The target is a helix-turn-helix domain-containing protein.

Target sequence: MSEELAIARRAVQLYAETHPRPVHVTQTQAAEMLGITARTVHTLVRTGKLKLNGLGRIPIAQIDELIAARNA

Starting nanobody, numbered sequentially along the chain: QVQLVESVGGLVQPGDSLRLSCAASGPGFSKYDFAWFRQVPGKEREFVSHILFGVTTNYADSVEGRFTISRDSAKRTVYLQMNTLAPEDTAAYYCAASNLKHLDSDDPASYNSWGQGTLVTVSS

Backbone model:
Amino acid sequence: MSEELAIARRAVQLYAETHPRPVHVTQTQAAEMLGITARTVHTLVRTGKLKLNGLGRIPIAQIDELIAARNA
Amino acid sequence: QVQLVESVGGLVQPGDSLRLSCAASGPGFSKYDFAWFRQVPGKEREFVSHILFGVTTNYADSVEGRFTISRDSAKRTVYLQMNTLAPEDTAAYYCAASNLKHLDSDDPASYNSWGQGTLVTVSS
């Protein structure tokens, strides 16, 4: 393996280790990511359109799915 | 910003169904969230339904189970299927859209594009 490839692989690995995406977010963070108010997030949770985990947070996969659906 | 034109409403009997369409023209259809509002003269506009992110639907309590909002991206059109209509559903119906940040989905002030409105009358 060339030295340049090894350095590039290590740089990618270090970036991933120091900039992890959260596995779940607060309702306020979800509102900012989705471009809606916290009141609208609360409505979506109450009506079952967003689901909370056992810590009262929203798994980020749900946020990613909505953003992807908008872009489809 | 998108421009919205609702279909012609109508006069119907209690228990009838009616489908409204809202044709959207202009760039950026996929970037907008859509809603239906209705208004009886002398009263504030009332939230009826929304479709957010192209997929997430909700309804006012008074219409849940009877009305269905949907979107057809190929036709650039949003629909409101209204079943089991009652005289209390008589109103002007408005299609609304927003591409603004911090959308409060039940608040008419959060929507920056509006159709002209279409009258639905359910006889008593």

All structures and binding outcomes here are computational predictions, and none has been measured.

Trial 1 makes the substitutions S30->T + L103->F + D104->I. In the binder's CDR1, S30 grazes target R70. In CDR3, L103 rests on target I36 and hydrogen-bonds through its backbone to G35, T37 and T40, while D104 forms a salt bridge with target R39. The model expects binding to fall sharply. No reliable bound structure emerges, so the cause is unclear. The starting design remains the template, the best so far and the base for further substitutions.

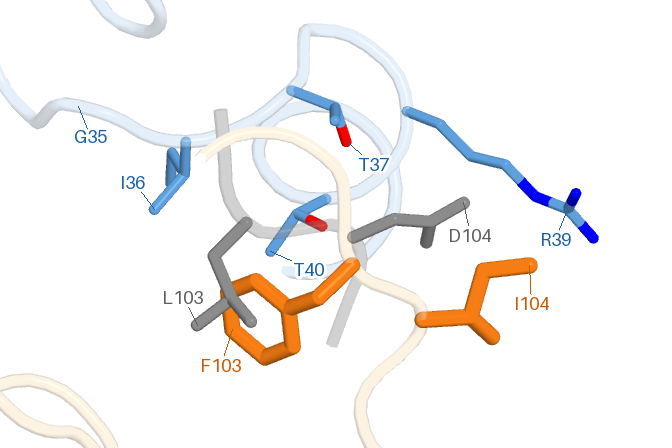
L103->F and D104->I near target I36, R39 and T40, with old side chains gray, new ones orange and target residues blue. Only one of the repeated predictions is pictured each time, with dashes for its possible hydrogen bonds; the description keeps to bonds found in a majority of the models.

Trial 2 is S30->R + F53->Y + T56->L. Binder S30 grazes target R70. In CDR2, F53 lies against target L34, I36, L66 and R70, and T56 against target L44 and K49. The predicted grip tightens, and this becomes the template. Y53 hydrogen-bonds to the target's L34 backbone and trades I36 for I67, L56 adds target L50 and L66, and R30 makes only light contact. The added hydroxyl and wider hydrophobic packing may outweigh contacts lost at binder K31, V55 and N58, though no substitution is isolated.

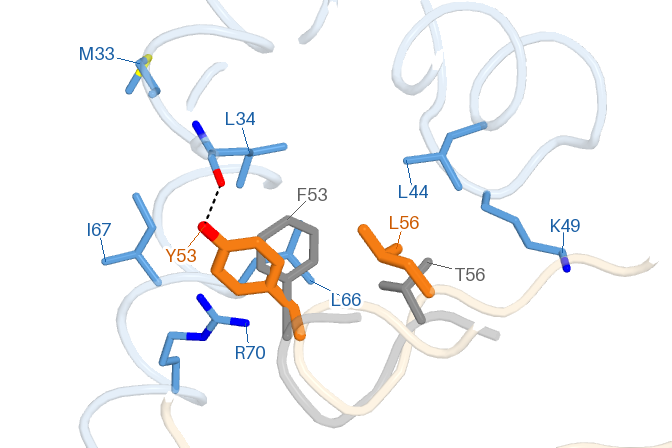
F53->Y and T56->L among target L34, L44, K49, L66 and I67.

Trial 3 makes S105->A in CDR3, where the serine's backbone hydrogen-bonds to target T40. The result is a predicted affinity gain, and A105 joins the template. The backbone bond survives, while binder D106 loses a salt bridge to target R39. The hydroxyl seems dispensable, but the contacts don't explain the improvement.

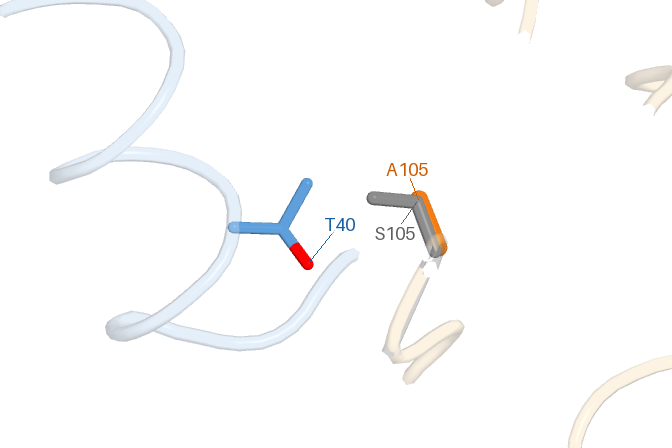
S105->A beside target T40.

Trial 4 is H102->G, at a CDR3 residue that pairs backbone to backbone with target G35. The model expects binding to hold, and the template stays. Glycine keeps the hydrogen bond, which needs no side chain, probably explaining why the ring can go.

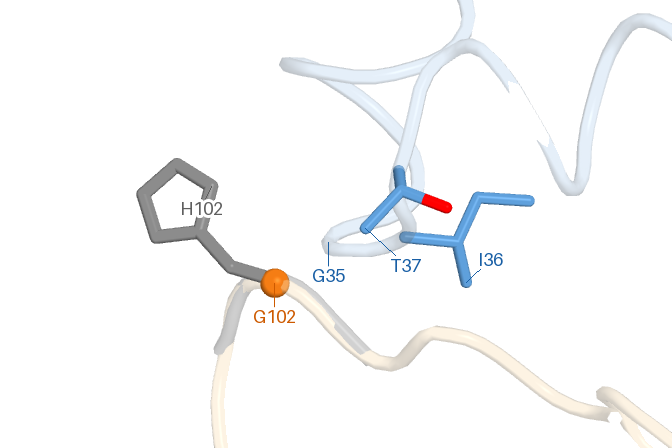
H102->G beside target G35, I36 and T37.

Trial 5 tries L103->T. The leucine covers target I36 and bonds to the backbones of G35 and T37 on either side. The modelled grip loosens greatly. Threonine keeps those bonds but loses the I36 packing, and new contacts elsewhere fail to compensate. A short, polar side chain is probably a poor partner for that hydrophobic surface.

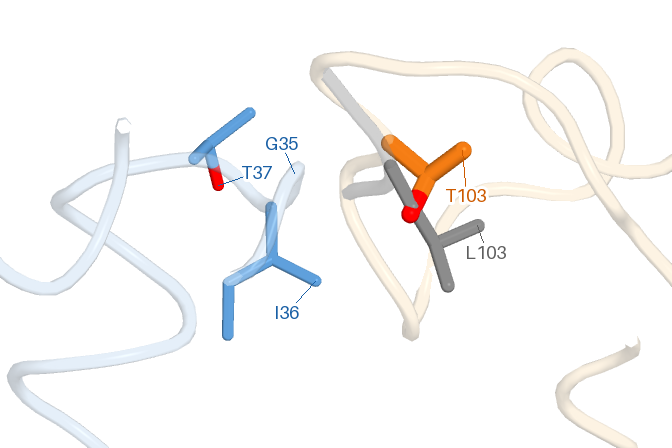
L103->T facing target G35, I36 and T37.

Trial 6 combines Y32->F + Y53->F + D104->N. Binder Y32, in CDR1, brushes target R70, Y53 bonds to the target's L34 backbone, and D104 engages target R39 and T40. The variant shows a predicted affinity loss. F32 has no lasting contact, F53 gives up the hydrogen bond and target I67, and neutral N104 only skims the surface. Losing either the hydroxyl at 53 or the charge at 104 could be responsible.

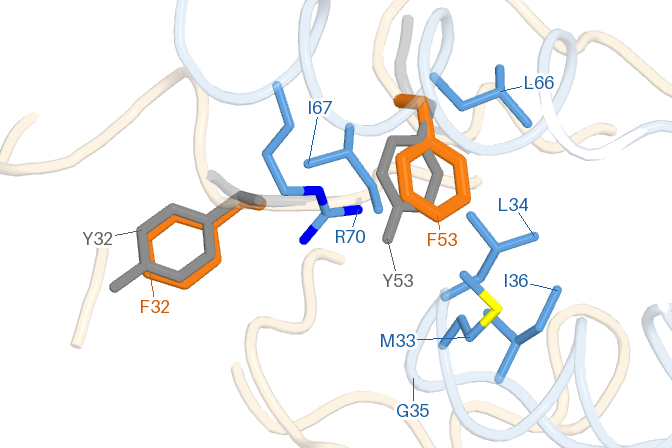
Y53->F and Y32->F near target L34, L66, I67 and R70.

Trial 7 makes D33->Q, replacing a CDR1 aspartate that forms a salt bridge with target R70. The model expects binding to fall. Glutamine hardly engages the arginine, and no other contact changes, which suggests that the negative charge is what matters.

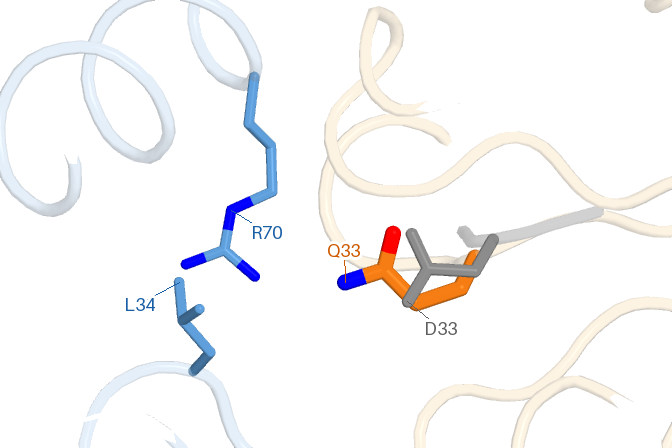
D33->Q near target L34 and R70.

Trial 8 is K31->W + H50->Q + L103->S. Binder K31 leans on target R70, H50 in CDR2 grazes target L44, and L103 covers target I36. The computed grip becomes much looser. W31 still meets R70 and Q50 brushes target T40. S103 bonds to T40 through its backbone but loses both I36 and the pairing with G35 and T37. Given trial 5, position 103 is the leading suspect.

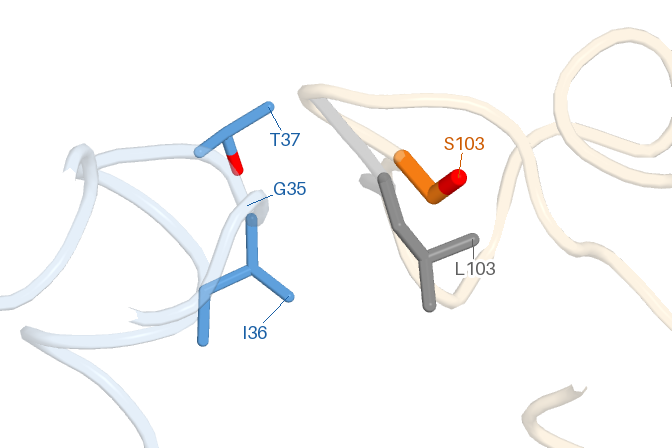
L103->S beside target G35, I36 and T37.

Trial 9 tries R30->D + N58->S + A105->Q. In the template, R30 hydrogen-bonds with target A69 and R70, N58 in CDR2 skims target T43 and T47, and the A105 backbone bonds to target T40. A large affinity loss is predicted. D30 loses the arginine's bonds, S58 remains peripheral, and Q105 keeps its backbone bond. The charge reversal at 30 is a plausible cause, though it is not tested alone.

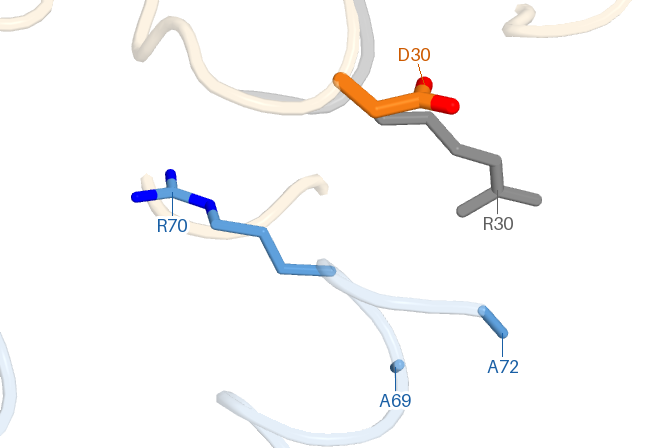
R30->D near target A69, R70 and A72.

Trial 10 combines N58->G + H102->G + D106->Y. Binder N58 skims target T43 and T47, H102 pairs with the target's G35 backbone, and D106 in CDR3 has no stable partner. The model expects binding to rise, and all three enter the template. Y106 lies across target R39, T40 and T43, G102 keeps its bond, and G58 makes no lasting contact. Binder L52 gains target I36, while T57 loses its backbone bond to target K49. An aromatic ring covering the helix may explain the gain, although the glycines could contribute.

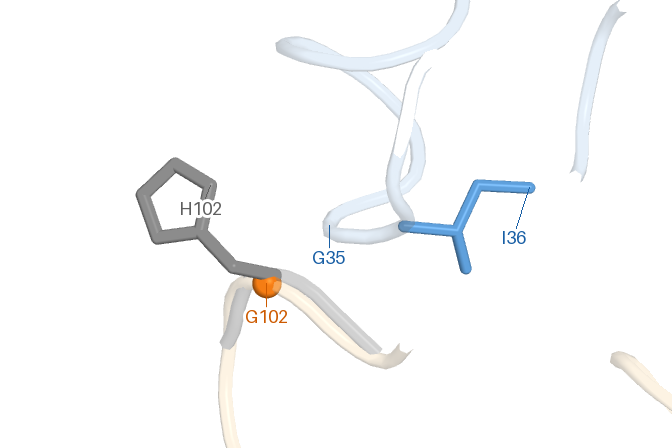
H102->G next to target G35 and I36.

Trial 11 is Y32->H + Y53->F + L56->Q. Binder Y32 brushes target R70, Y53 bonds to target L34, and L56 sits against target L44, K49 and L66. The predicted grip loosens. H32 stays marginal, F53 again loses the hydrogen bond and target I67, and polar Q56 loses L66. Both trials that remove the Y53 hydroxyl fare worse, hinting at its value, though other substitutions accompany it each time.

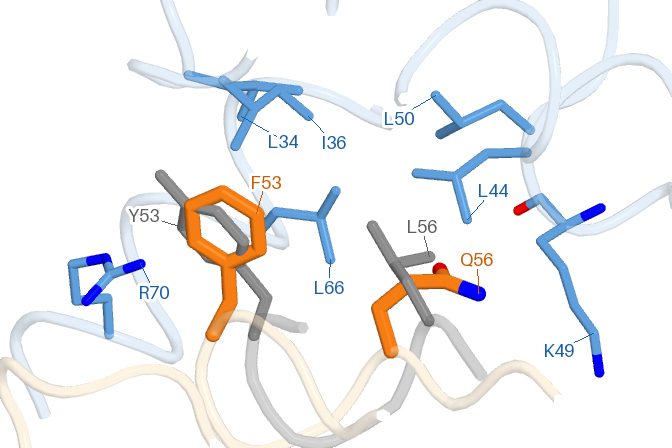
Y53->F and L56->Q among target L34, L44, K49 and L66.

Trial 12 makes D104->E, lengthening the acid that pairs with target R39. The prediction is affinity parity, so the template keeps D104. Glutamate replaces the salt bridge with hydrogen bonds to target T37 and T40 and packing against T37 and R39, while binder Y106 loses its R39 contact. The gains and losses appear to cancel.

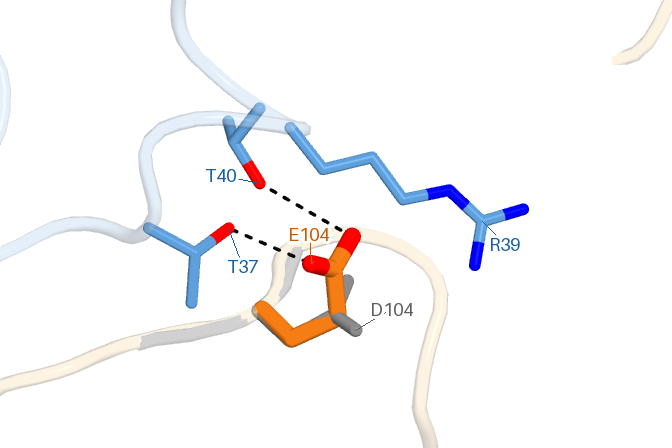
D104->E near target T37, R39 and T40.

Trial 13 tries D33->S + H50->W + L103->F. Binder D33 pairs with target R70, H50 grazes target L44, and L103 covers target I36. The model expects binding to fall steeply and cannot place the binder with any certainty. Removing a useful charge while adding bulky rings may be too disruptive, but there are no contacts to confirm this.

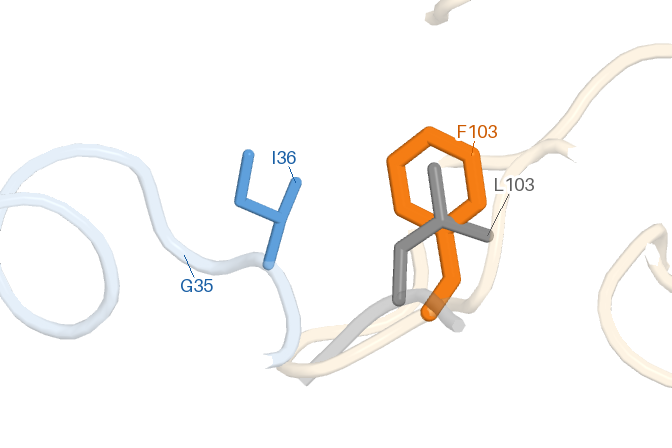
L103->F beside target G35 and I36.

Trial 14 is R30->I + K31->P + D104->R. Binder R30 bonds with target R70 and A72, K31 touches target R70 and bonds to N71, and D104 pairs with target R39. The modelled grip loosens drastically, leaving no dependable structure. Proline may distort CDR1, and an arginine at 104 could repel R39.

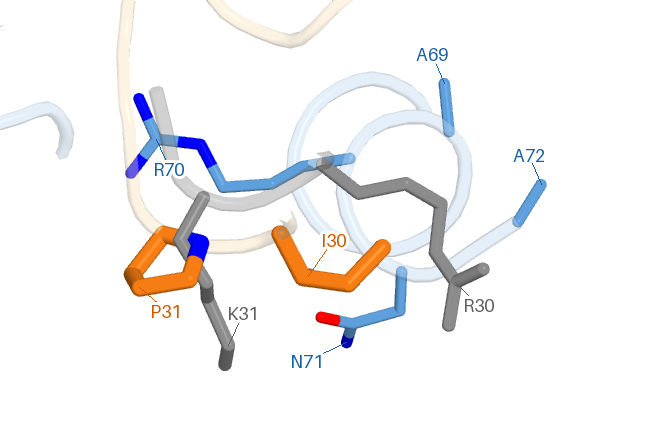
R30->I and K31->P near target R70, N71 and A72.

Trial 15 combines K31->R + Y53->G + D104->S. Binder K31 meets target R70 and N71, Y53 nestles among target L34, L66, I67 and R70, and D104 pairs with target R39. The predicted affinity loss is large. The binding geometry is unresolved, but stripping away a well-packed ring along with a salt bridge would plausibly weaken both CDR2 and CDR3.

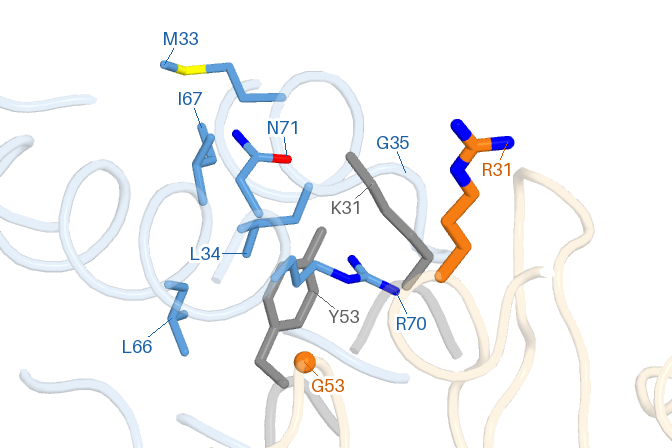
Y53->G and K31->R among target L34, L66, I67, R70 and N71.

Trial 16 makes L56->F + K101->L + G102->Y. Binder L56 rests on target L44, K49 and L66. In CDR3, K101 grazes target G35 and G102 bonds to its backbone. The model expects binding to fall a long way. The new rings might crowd the interface, but without a trustworthy complex that is only a guess.

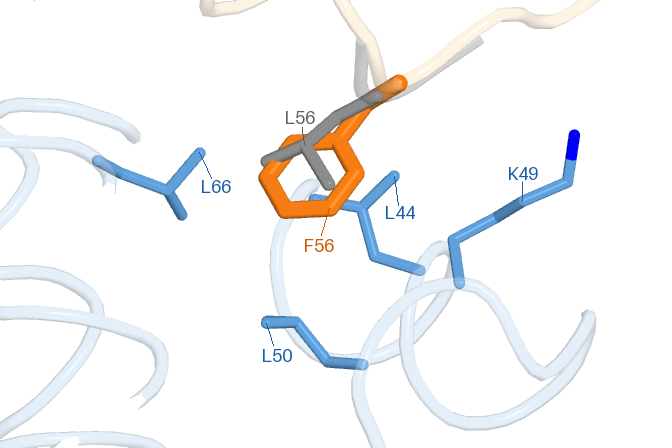
L56->F near target L44, K49, L50 and L66.

Trial 17 is R30->E + L56->F + L103->H. Binder R30 bonds with target R70 and A72, L56 rests on target L44, K49 and L66, and L103 covers target I36. The computed grip slackens severely. E30 loses the hydrogen bonds, whereas F56 adds target L50 and H103 keeps leucine's contacts. Binder L52 and Y53 lose target I36 and I67, respectively. An acid at 30 is again suspect, as is a poorer fit around the new rings.

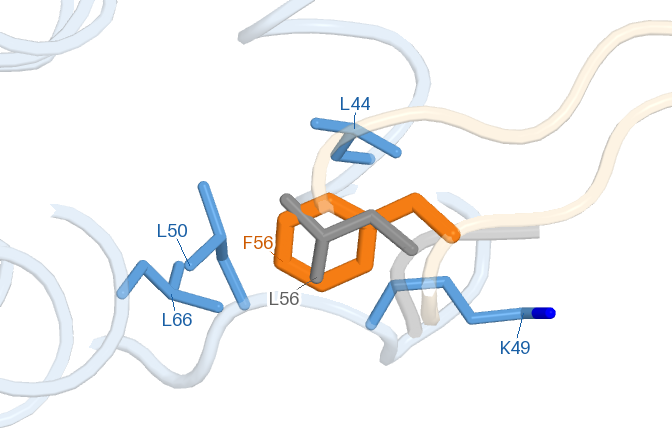
L56->F with target L44, K49, L50 and L66 around it.

Trial 18 tries G102->Q, where glycine pairs with the backbone of target G35. Predicted affinity is about level, and the template stays. Glutamine makes the same bond as glycine and histidine, supporting the idea that this position works through its main chain.

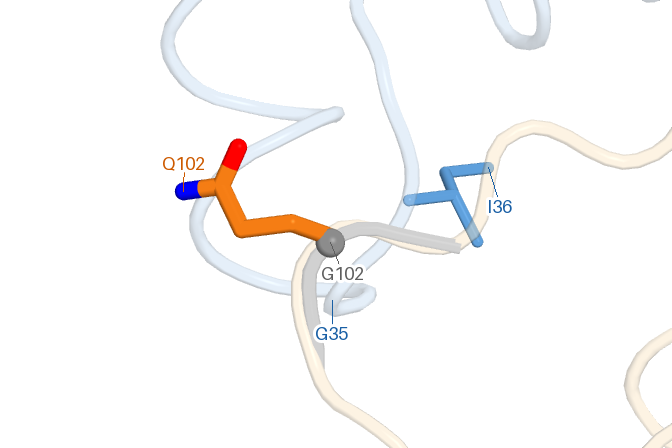
G102->Q beside target G35 and I36.

Trial 19 makes L103->F alone, at the leucine that covers target I36 and bonds to G35 and T37. The model expects binding to fall sharply. Phenylalanine retains those contacts, and only the packing of binder L52 against I36 disappears. That hardly explains so large a drop, though the ring may fit poorly where a branched side chain sits comfortably.

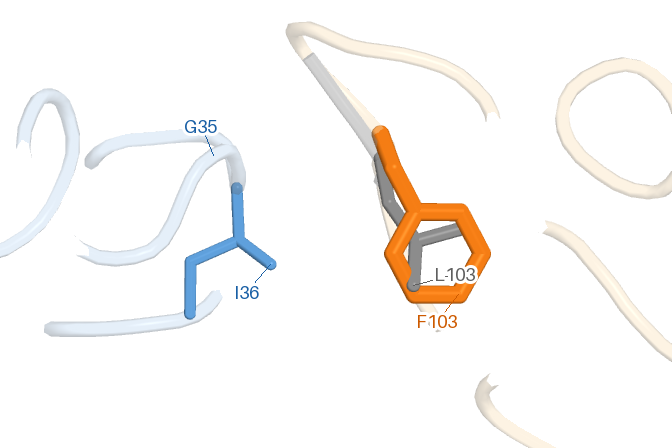
L103->F facing target G35 and I36.

The best design is the template from trial 10, predicted to bind far better than the start and with a confidently modelled interface. It carries S30->R + F53->Y + T56->L + N58->G + H102->G + S105->A + D106->Y.

Final sequence: QVQLVESVGGLVQPGDSLRLSCAASGPGFRKYDFAWFRQVPGKEREFVSHILYGVLTGYADSVEGRFTISRDSAKRTVYLQMNTLAPEDTAAYYCAASNLKGLDAYDPASYNSWGQGTLVTVSS

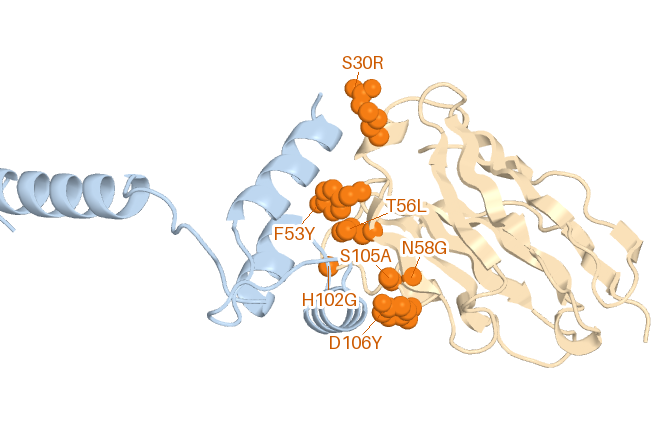
The final complex, with the target pale blue, the binder pale orange and side chains that differ from the start as orange spheres.

For this target, the predictions favor a CDR3 whose backbone pairs with the target's G35 to T37 loop, with leucine at binder position 103 covering I36. Position 102 accepts histidine, glycine or glutamine. Facing the target helix around R39 and T40, they favor an acid at 104, alanine over serine at 105 and probably tyrosine at 106.

In CDR2, the favored residues are tyrosine at 53, which combines packing with a hydrogen bond to target L34, and leucine at 56, against target L44 and L66. In CDR1, they are aspartate at 33 for target R70, with arginine at 30 and lysine at 31 hydrogen-bonding to the end of the target chain. Support for positions 30, 31, 53, 56 and 106 comes only from combined substitutions.

Above all, the predictions argue against replacing binder L103, where both smaller polar and larger aromatic side chains are costly, and against neutralizing D33. More tentatively, they disfavor an acid at 30, losing the tyrosine at 53, a polar residue at 56, and a neutral or positive residue at 104.